Interviewer: The target is a cold-shock protein from Alphaproteobacteria: MAMGTVKWFNPTKGYGFIKPDDGGPDVFVHISAVEKAGHDNLAEGARISYEPKSGRSGKVSAEDLRIE

The starting design is an antibody Fv, with its heavy chain (HC) and light chain (LC) each numbered sequentially: VH: QVQLVQSGAEVKKPGASVKVSCKGSGYNFPDSSIHWVRQAPGQRLEWIGEIFPLMTYTKYNQKFKGRVTLTVDISASTAYMELSSLRSEDTAVYYCARIDLRRGQDIWGQGTLVTVSS VL: DVVMTQSPLSLPVTPGEPASISCRSSQSLMYSNGKNGLNWYLQKPGQSPQLLIYGASNRASGVPDRFSGSGSGTDFTLKISRVEAEDVGVYYCMQDFHQPWTFGQGTKVEIK

Modelled complex:
């Protein structure tokens, strides 16, 4: 479980990025994870907890979101 | 106009693999997920998974985990579904689809019949 | 997986008459914002599926207004106010709230 701040999210394009509290690289978030959490958007600057997941490409995505 | 065009029908033996292609046109391919859905003869539709091309973000139905790989070639605006270790129950029409349930907009490919027989 | 159960599975209709199809989910499909992850598809003979209704009650682009959806939570209904010959095919409900996405068994609508 990690914490971060929504850097930006574009609900029309269906993705955005979270700035992690630990100063690591920005974490990708897809609208499917947002919808699973019961929302259709993420506000810029919102505090969010998430489970970071590494894909086969080595890119990290956010899952199991909880907006604080 | 938005289109998804799939590769042609395949006949395979059990144990083989199949790779179905899905070429998109008329929209910004990297920014839209492609979903894969199959339908065995006389059966309901069954969701296989999705791929978001821009970030190669994938989600799989766990029923197929380990046997299905979804990939994209962004420069060719083409998505691929590879299904390995084929069995006779994998005989189905396989569809790719650009599904946008937020705006109520769907585009489906024409389907690809994959027949698995000994 | 969320089980989607449709009723009836076969629906012979007379053109011009109304038709109604029910879909029940084994779990609630309601998002925290009150929207429902329930969609209706029509698969006409020999064709790919086409979206009719999304979010339980919203018609997809280009879908005639004789199609309407209603319901919430676990119980949903698709209505056709006046069935036309072009409406024959298999109707599926589909939920997008839980992964994997799952479909109902289908309701075959045919002209009697």
């Amino acid at each position: 479980m990690a914490m971060g701040t929504v850097k930006w999210f574009n609900p029309t394009k269906g993705y955005g990025f979270i700035k992690p509290d630990d100063g690591g690289p920005d974490v990708f978030v897809h609208i499917s994870a947002v919808e699973k959490a019961g929302h259709d958007n993420l506000a810029e600057g919102a505090r969010i907890s998430y489970e970071p997941k590494s894909g086969r490409s080595g890119k990290v995505s956010a899952e199991d979101l909880r907006i604080e | 106009q938005v289109q998804l065009v799939q590769s042609g029908a395949e006949v395979k033996k059990p144990g083989a693999s199949v790779k179905v292609s899905c070429k998109g046109s008329g929209y910004n391919f990297p920014d839209s997920s492609i979903h894969w859905v199959r339908q065995a003869p006389g059966q309901r539709l069954e969701w296989i998974g999705e791929i978001f091309p821009l970030m190669t973000y994938t989600k799989y139905n766990q029923k197929f985990k380990g046997r299905v790989t979804l990939t994209v070639d962004i420069s060719a605006s083409t998505a691929y579904m590879e299904l390995s270790s084929l069995r006779s129950e994998d005989t189905a029409v396989y569809y790719c689809a650009r599904i946008d349930l937020r705006r109520g907009q769907d585009i489906w490919g024409q389907g690809t019949l994959v027949t698995v027989s000994s | 997986d969320v089980v989607m159960t449709q009723s009836p599975l076969s629906l012979p209709v007379t053109p011009g008459e109304p038709a109604s199809i029910s879909c029940r989910s084994s779990q609630s499909l309601m998002y925290s914002n009150g929207k429902n992850g329930l969609n209706w598809y029509l698969q006409k003979p020999g064709q790919s599926p086409q979206l009719l209704i999304y979010g339980a009650s919203n018609r997809a682009s280009g879908v005639p207004d004789r199609f309407s959806g209603s319901g919430s939570g676990t119980d949903f209904t698709l209505k056709i106010s006046r069935v036309e010959a072009e409406d024959v095919g298999v109707y599926y409900c589909m939920q997008d709230f839980h992964q994997p996405w799952t479909f109902g068994q289908g309701t075959k609508v045919e002209i009697k």

How does it sit?

Designer: These structures and outcomes all come from a prediction model, so real binding may differ. HC F52, L54, M55 and Y57 cover an aromatic patch around target Y15, F28 and H30, while LC Y31 lies against target E35 and G38. Salt bridges join HC D31 to target K13, HC K59 to target E63, HC R102 to target E35, and LC K35 to target D40. Each candidate is compared with its parent, the best design so far.

Interviewer: What happens with HC F52->Y and HC R102->W?

Designer: The pair is predicted to diminish binding greatly. In the parent, HC F52 rests on the aromatic patch and HC R102 meets target I31 and E35. Tryptophan cannot keep that salt bridge, but the candidate has no reliable pose, and neither change can be singled out.

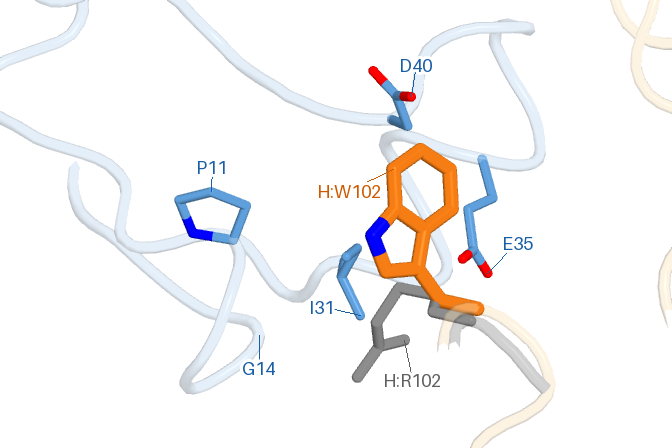
HC R102->W laid onto the parent's pose near target I31 and E35, with the old side chain gray, the new one orange and target residues blue. Dashes in these pictures mark polar contacts in a single prediction; the text follows the consensus of the predictions, so the two can differ.

Interviewer: And HC D100->E?

Designer: Predicted binding is essentially unchanged, so the parent stays. Neither acidic side chain makes a lasting contact with the target.

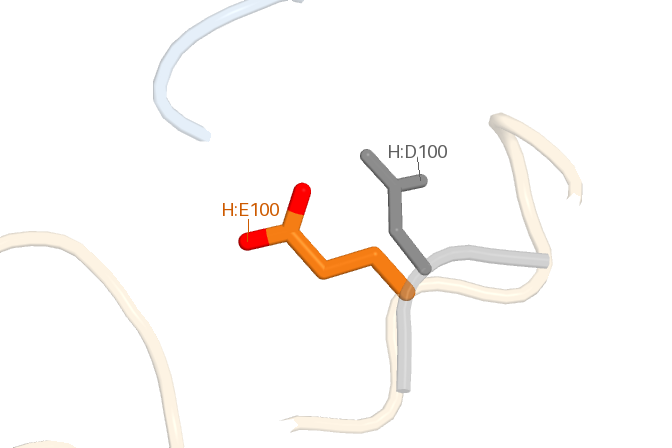
HC D100->E, with no target residue close enough to draw.

Interviewer: What about HC S33->T with LC F97->L?

Designer: The calculation favors this candidate, and it becomes the parent. At HC 33, serine only grazes target H30, whereas threonine hydrogen-bonds to it and packs against it, perhaps steadied by its extra methyl group. LC L97 brushes target E35, K36 and G38, where phenylalanine has no steady contact. HC E50 also replaces HC Y57 as the partner of target S32. Either change could supply the gain.

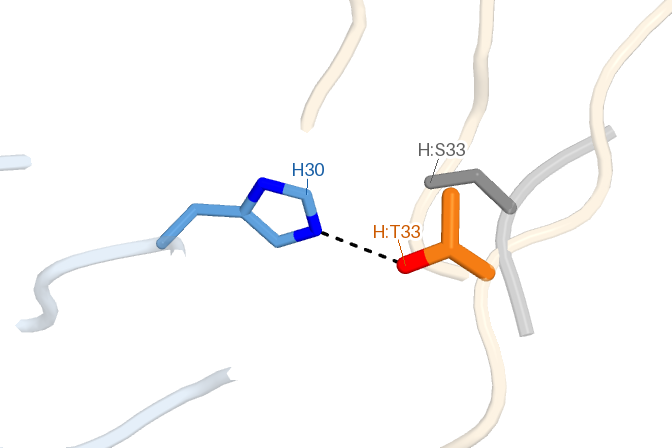
HC S33->T beside target H30.

Interviewer: How does HC R102->I fare?

Designer: It is strongly disfavored by the calculation. In this parent, the arginine hydrogen-bonds to the backbone of target P11 and T12 and pairs with target E35. With isoleucine, the binder cannot be placed with confidence. A greasy, branched side chain probably suits these polar surroundings poorly.

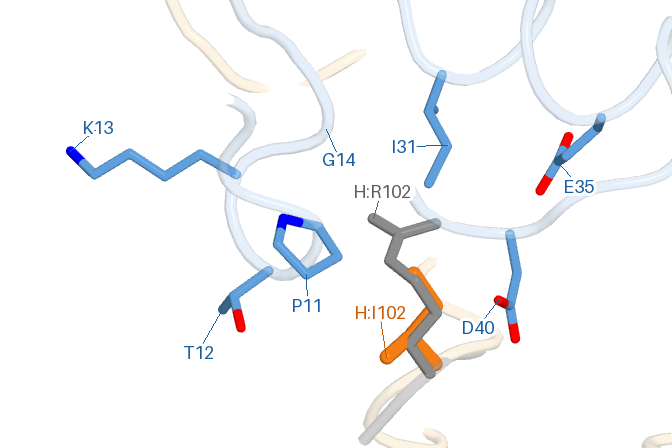
HC R102->I among target P11, T12, I31 and E35.

Interviewer: And LC D96->S?

Designer: That is predicted to boost binding greatly, and it is carried forward. Aspartate puts a negative charge near target E35, while neutral serine just skims it. LC Y31 gains a hydrogen bond to that glutamate, and LC L97 settles against it. Relief of charge repulsion is the likely reason.

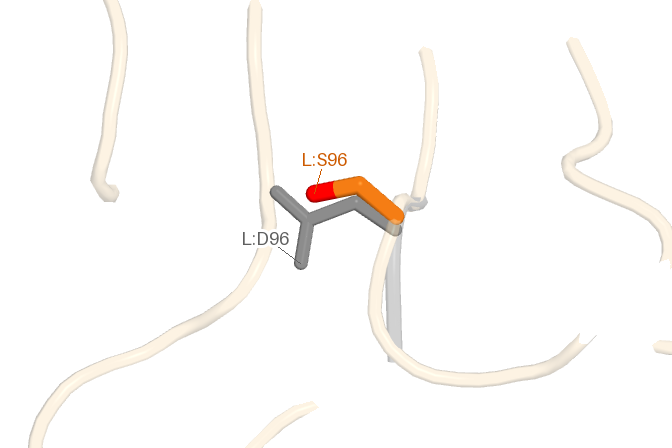
LC D96->S, with no target residue near enough to draw.

Interviewer: What of HC F52->L with HC R102->S?

Designer: Together they are predicted to diminish binding sharply. Leucine still meets target Y15, F28 and H30. Serine keeps the contact with target P11 but loses T12, and LC Q99 loses a hydrogen bond to target S32. Other contacts form, however, so the contacts alone don't explain so large a drop.

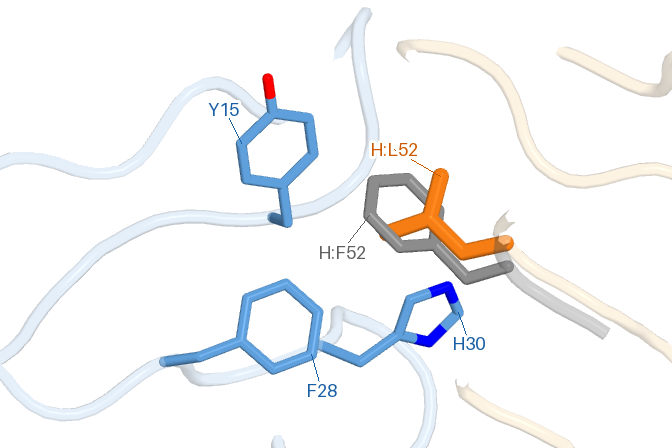
HC F52->L against target Y15, F28 and H30.

Interviewer: Suppose LC S96->D comes with LC L97->Y?

Designer: The calculation heavily disfavors that. Packing at LC 97 moves from target E35 to G38, and LC Y31 loses its hydrogen bond to target E35 and its contact with target D40. The returning negative charge probably contributes, though the bulkier tyrosine may too.

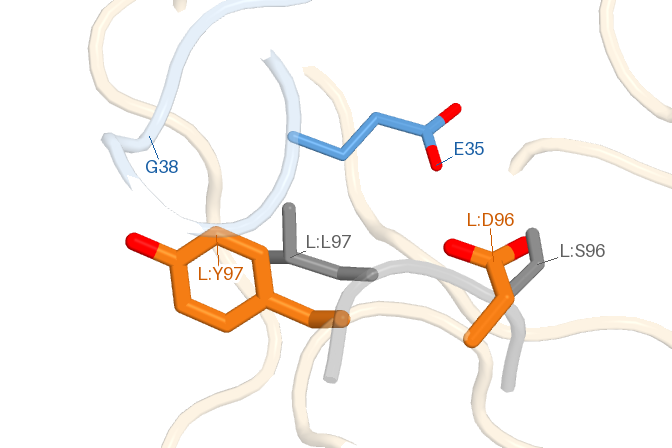
LC L97->Y and LC S96->D near target E35 and G38.

Interviewer: What about HC D100->E with HC R102->S?

Designer: This pair is predicted to boost binding, and both changes enter the parent. HC E100 lightly touches target K13 as well as T12. HC S102 gives up arginine's packing but keeps a hydrogen bond to the backbone of target P11, and HC S32 gains one to target K13. The outgoing arginine has no salt bridge to target E35 here, which may make a small polar replacement affordable. Neither change is isolated on this parent.

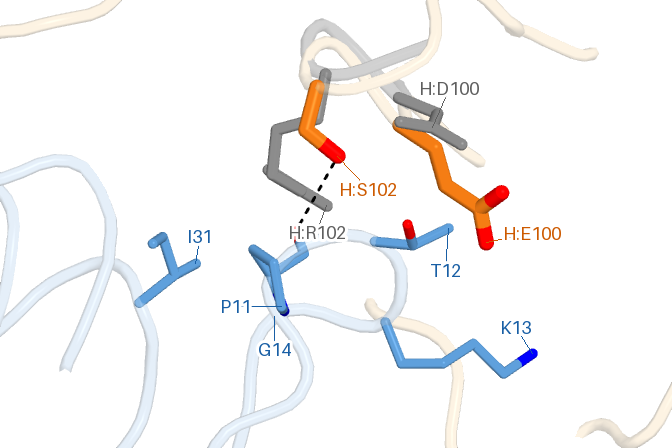
HC R102->S and HC D100->E near target P11, T12 and K13.

Interviewer: And HC F52->L with LC S32->R?

Designer: They are strongly disfavored by the calculation. Leucine stays on the aromatic patch, but HC S32 loses its bond to target K13. At LC 32, arginine trades serine's side-chain hydrogen bonds to target G38 and H39 for packing and a bond to the backbone of target A37. The cost could come from either site.

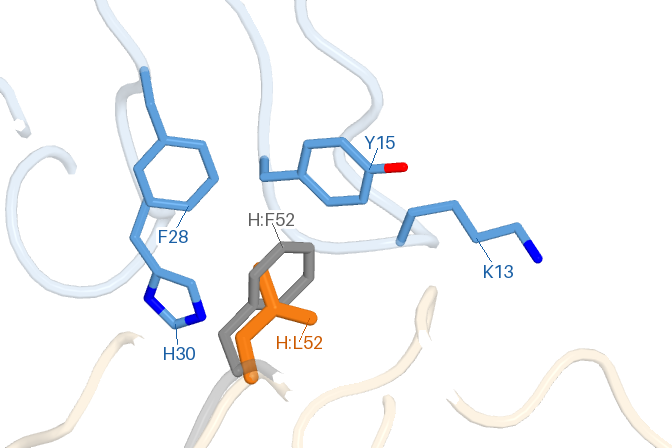
HC F52->L with target K13, Y15, F28 and H30.

Interviewer: How do HC S32->Y and HC Y57->F do?

Designer: They are predicted to diminish binding greatly. In the parent, HC S32 hydrogen-bonds to target K13, and HC Y57 to target E63. Phenylalanine lacks the hydroxyl for that bond, and tyrosine may crowd HC 32, but there is no dependable pose to confirm either idea.

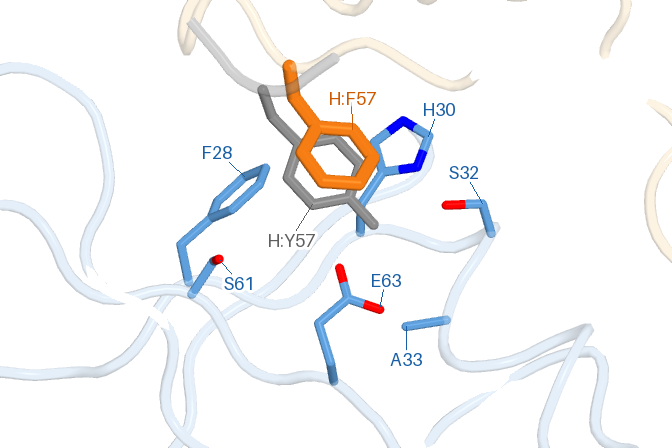
HC Y57->F near target F28, H30, S61 and E63.

Interviewer: What about HC M55->I with HC Y57->L?

Designer: The calculation disfavors them by a wide margin. Both new side chains still reach target F28, but HC 55 loses target K59, and HC 57 loses target H30 and E63. The binder shifts, breaking the hydrogen bonds from HC T33 to target H30 and HC E50 to target S32. Shorter side chains may seat this loop differently.

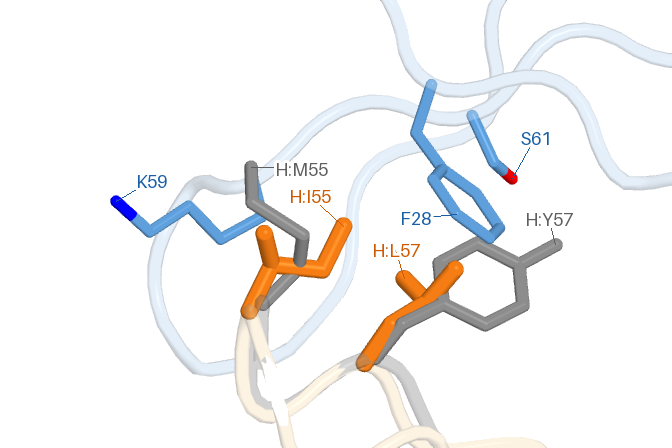
HC Y57->L and HC M55->I near target F28, K59 and S61, with the parent laid onto the new pose.

Interviewer: And HC F52->H alone?

Designer: It is predicted to diminish binding steeply. Histidine touches the same target Y15, F28 and H30, but HC D31 slips off target Y15 and HC S32 loses target K13. Phenylalanine's larger, nonpolar ring probably fits this patch better.

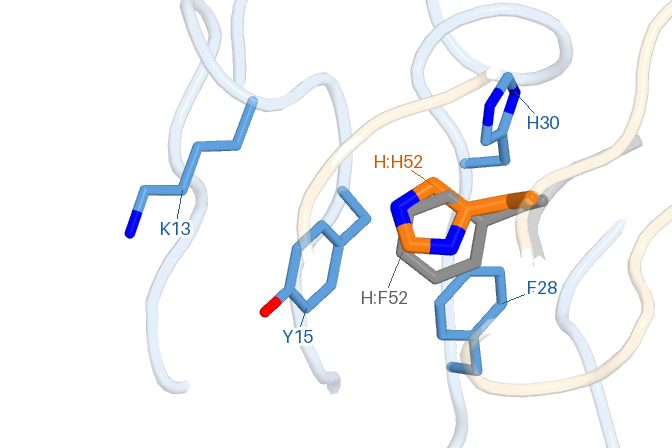
HC F52->H among target K13, Y15, F28 and H30.

Interviewer: What follows from HC K59->S with LC S96->A?

Designer: That candidate is heavily disfavored by the calculation. HC 59 loses its salt bridge to target E63, while alanine at LC 96 grazes target E35 much as serine does. The missing charge pair seems the likelier cause, though the changes aren't separated.

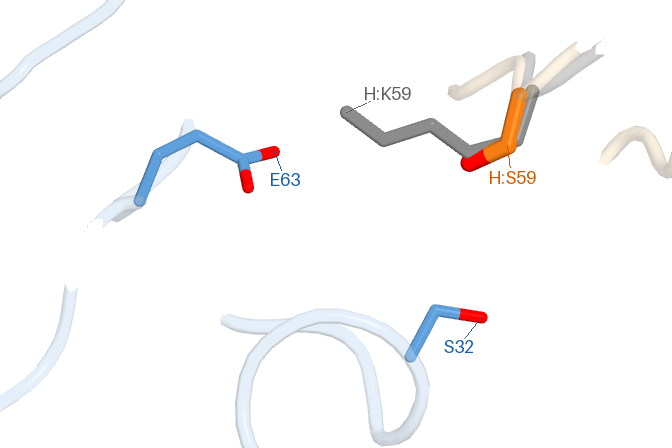
HC K59->S near target S32 and E63.

Interviewer: And HC Y57->S with LC Q99->H?

Designer: These are predicted to diminish binding severely. Serine removes the ring that lies on target F28, H30 and S61, and histidine replaces a glutamine that hydrogen-bonds to target S32. No trustworthy pose emerges, so the new contacts are unknown.

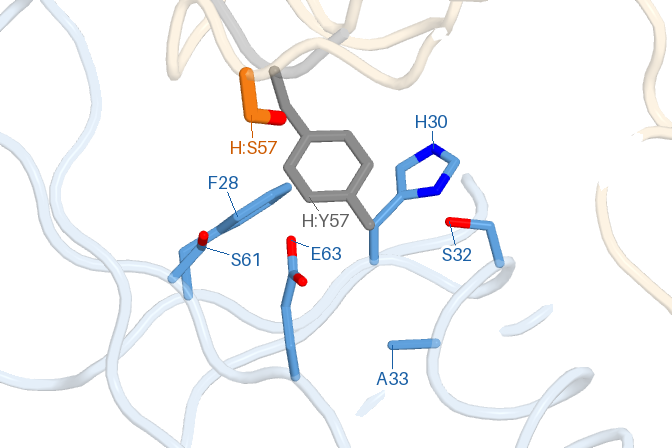
HC Y57->S beside target F28, H30, S61 and E63.

Interviewer: How about LC S32->H with LC S96->E?

Designer: The calculation disfavors the pair. Histidine leans on target G38 and H39 and bonds to the backbone of target A37, but loses serine's side-chain hydrogen bonds. Glutamate brings negative charge near target E35, and LC L97 stops packing there, which is consistent with repulsion.

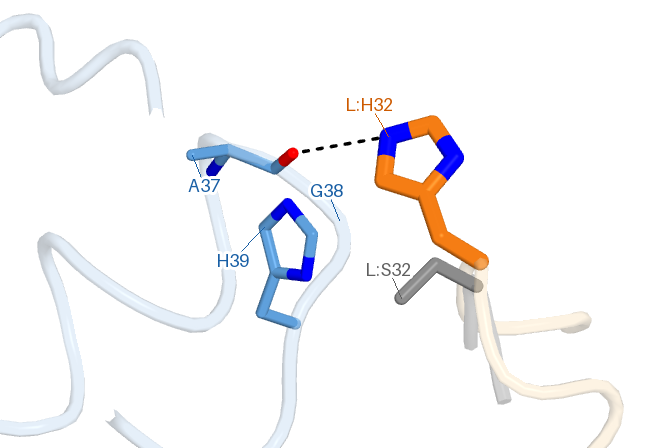
LC S32->H near target A37, G38 and H39.

Interviewer: Which design ranks highest overall?

Designer: The one carrying HC S33->T, D100->E and R102->S with LC D96->S and F97->L: VH: QVQLVQSGAEVKKPGASVKVSCKGSGYNFPDSTIHWVRQAPGQRLEWIGEIFPLMTYTKYNQKFKGRVTLTVDISASTAYMELSSLRSEDTAVYYCARIELSRGQDIWGQGTLVTVSS VL: DVVMTQSPLSLPVTPGEPASISCRSSQSLMYSNGKNGLNWYLQKPGQSPQLLIYGASNRASGVPDRFSGSGSGTDFTLKISRVEAEDVGVYYCMQSLHQPWTFGQGTKVEIK

The calculation favors it strongly over the start, and its interface is confidently predicted.

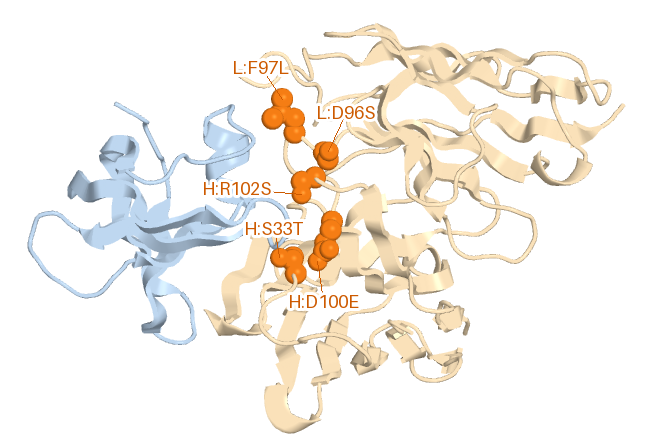
The whole final complex, with the target pale blue, the binder pale orange and side chains that differ from the start as orange spheres.

Interviewer: So what does this target want from a binder?

Designer: The predictions favor covering target Y15, F28 and H30 with phenylalanine at HC 52 and tyrosine at HC 57, supported by HC M55 and T33. Around that patch, they favor complementary charges: HC D31 for target K13, HC K59 for target E63, and LC K35 for target D40. Near target E35, they prefer a small, neutral serine at LC 96, with LC Y31 and L97 providing the packing. LC S32 and Q99 add hydrogen bonds, and serine suits HC 102 when paired with HC E100.

They argue against an acid at LC 96, histidine at HC 52 and isoleucine at HC 102. Replacing HC Y57 or HC K59 also looks costly, though that evidence comes only from paired changes.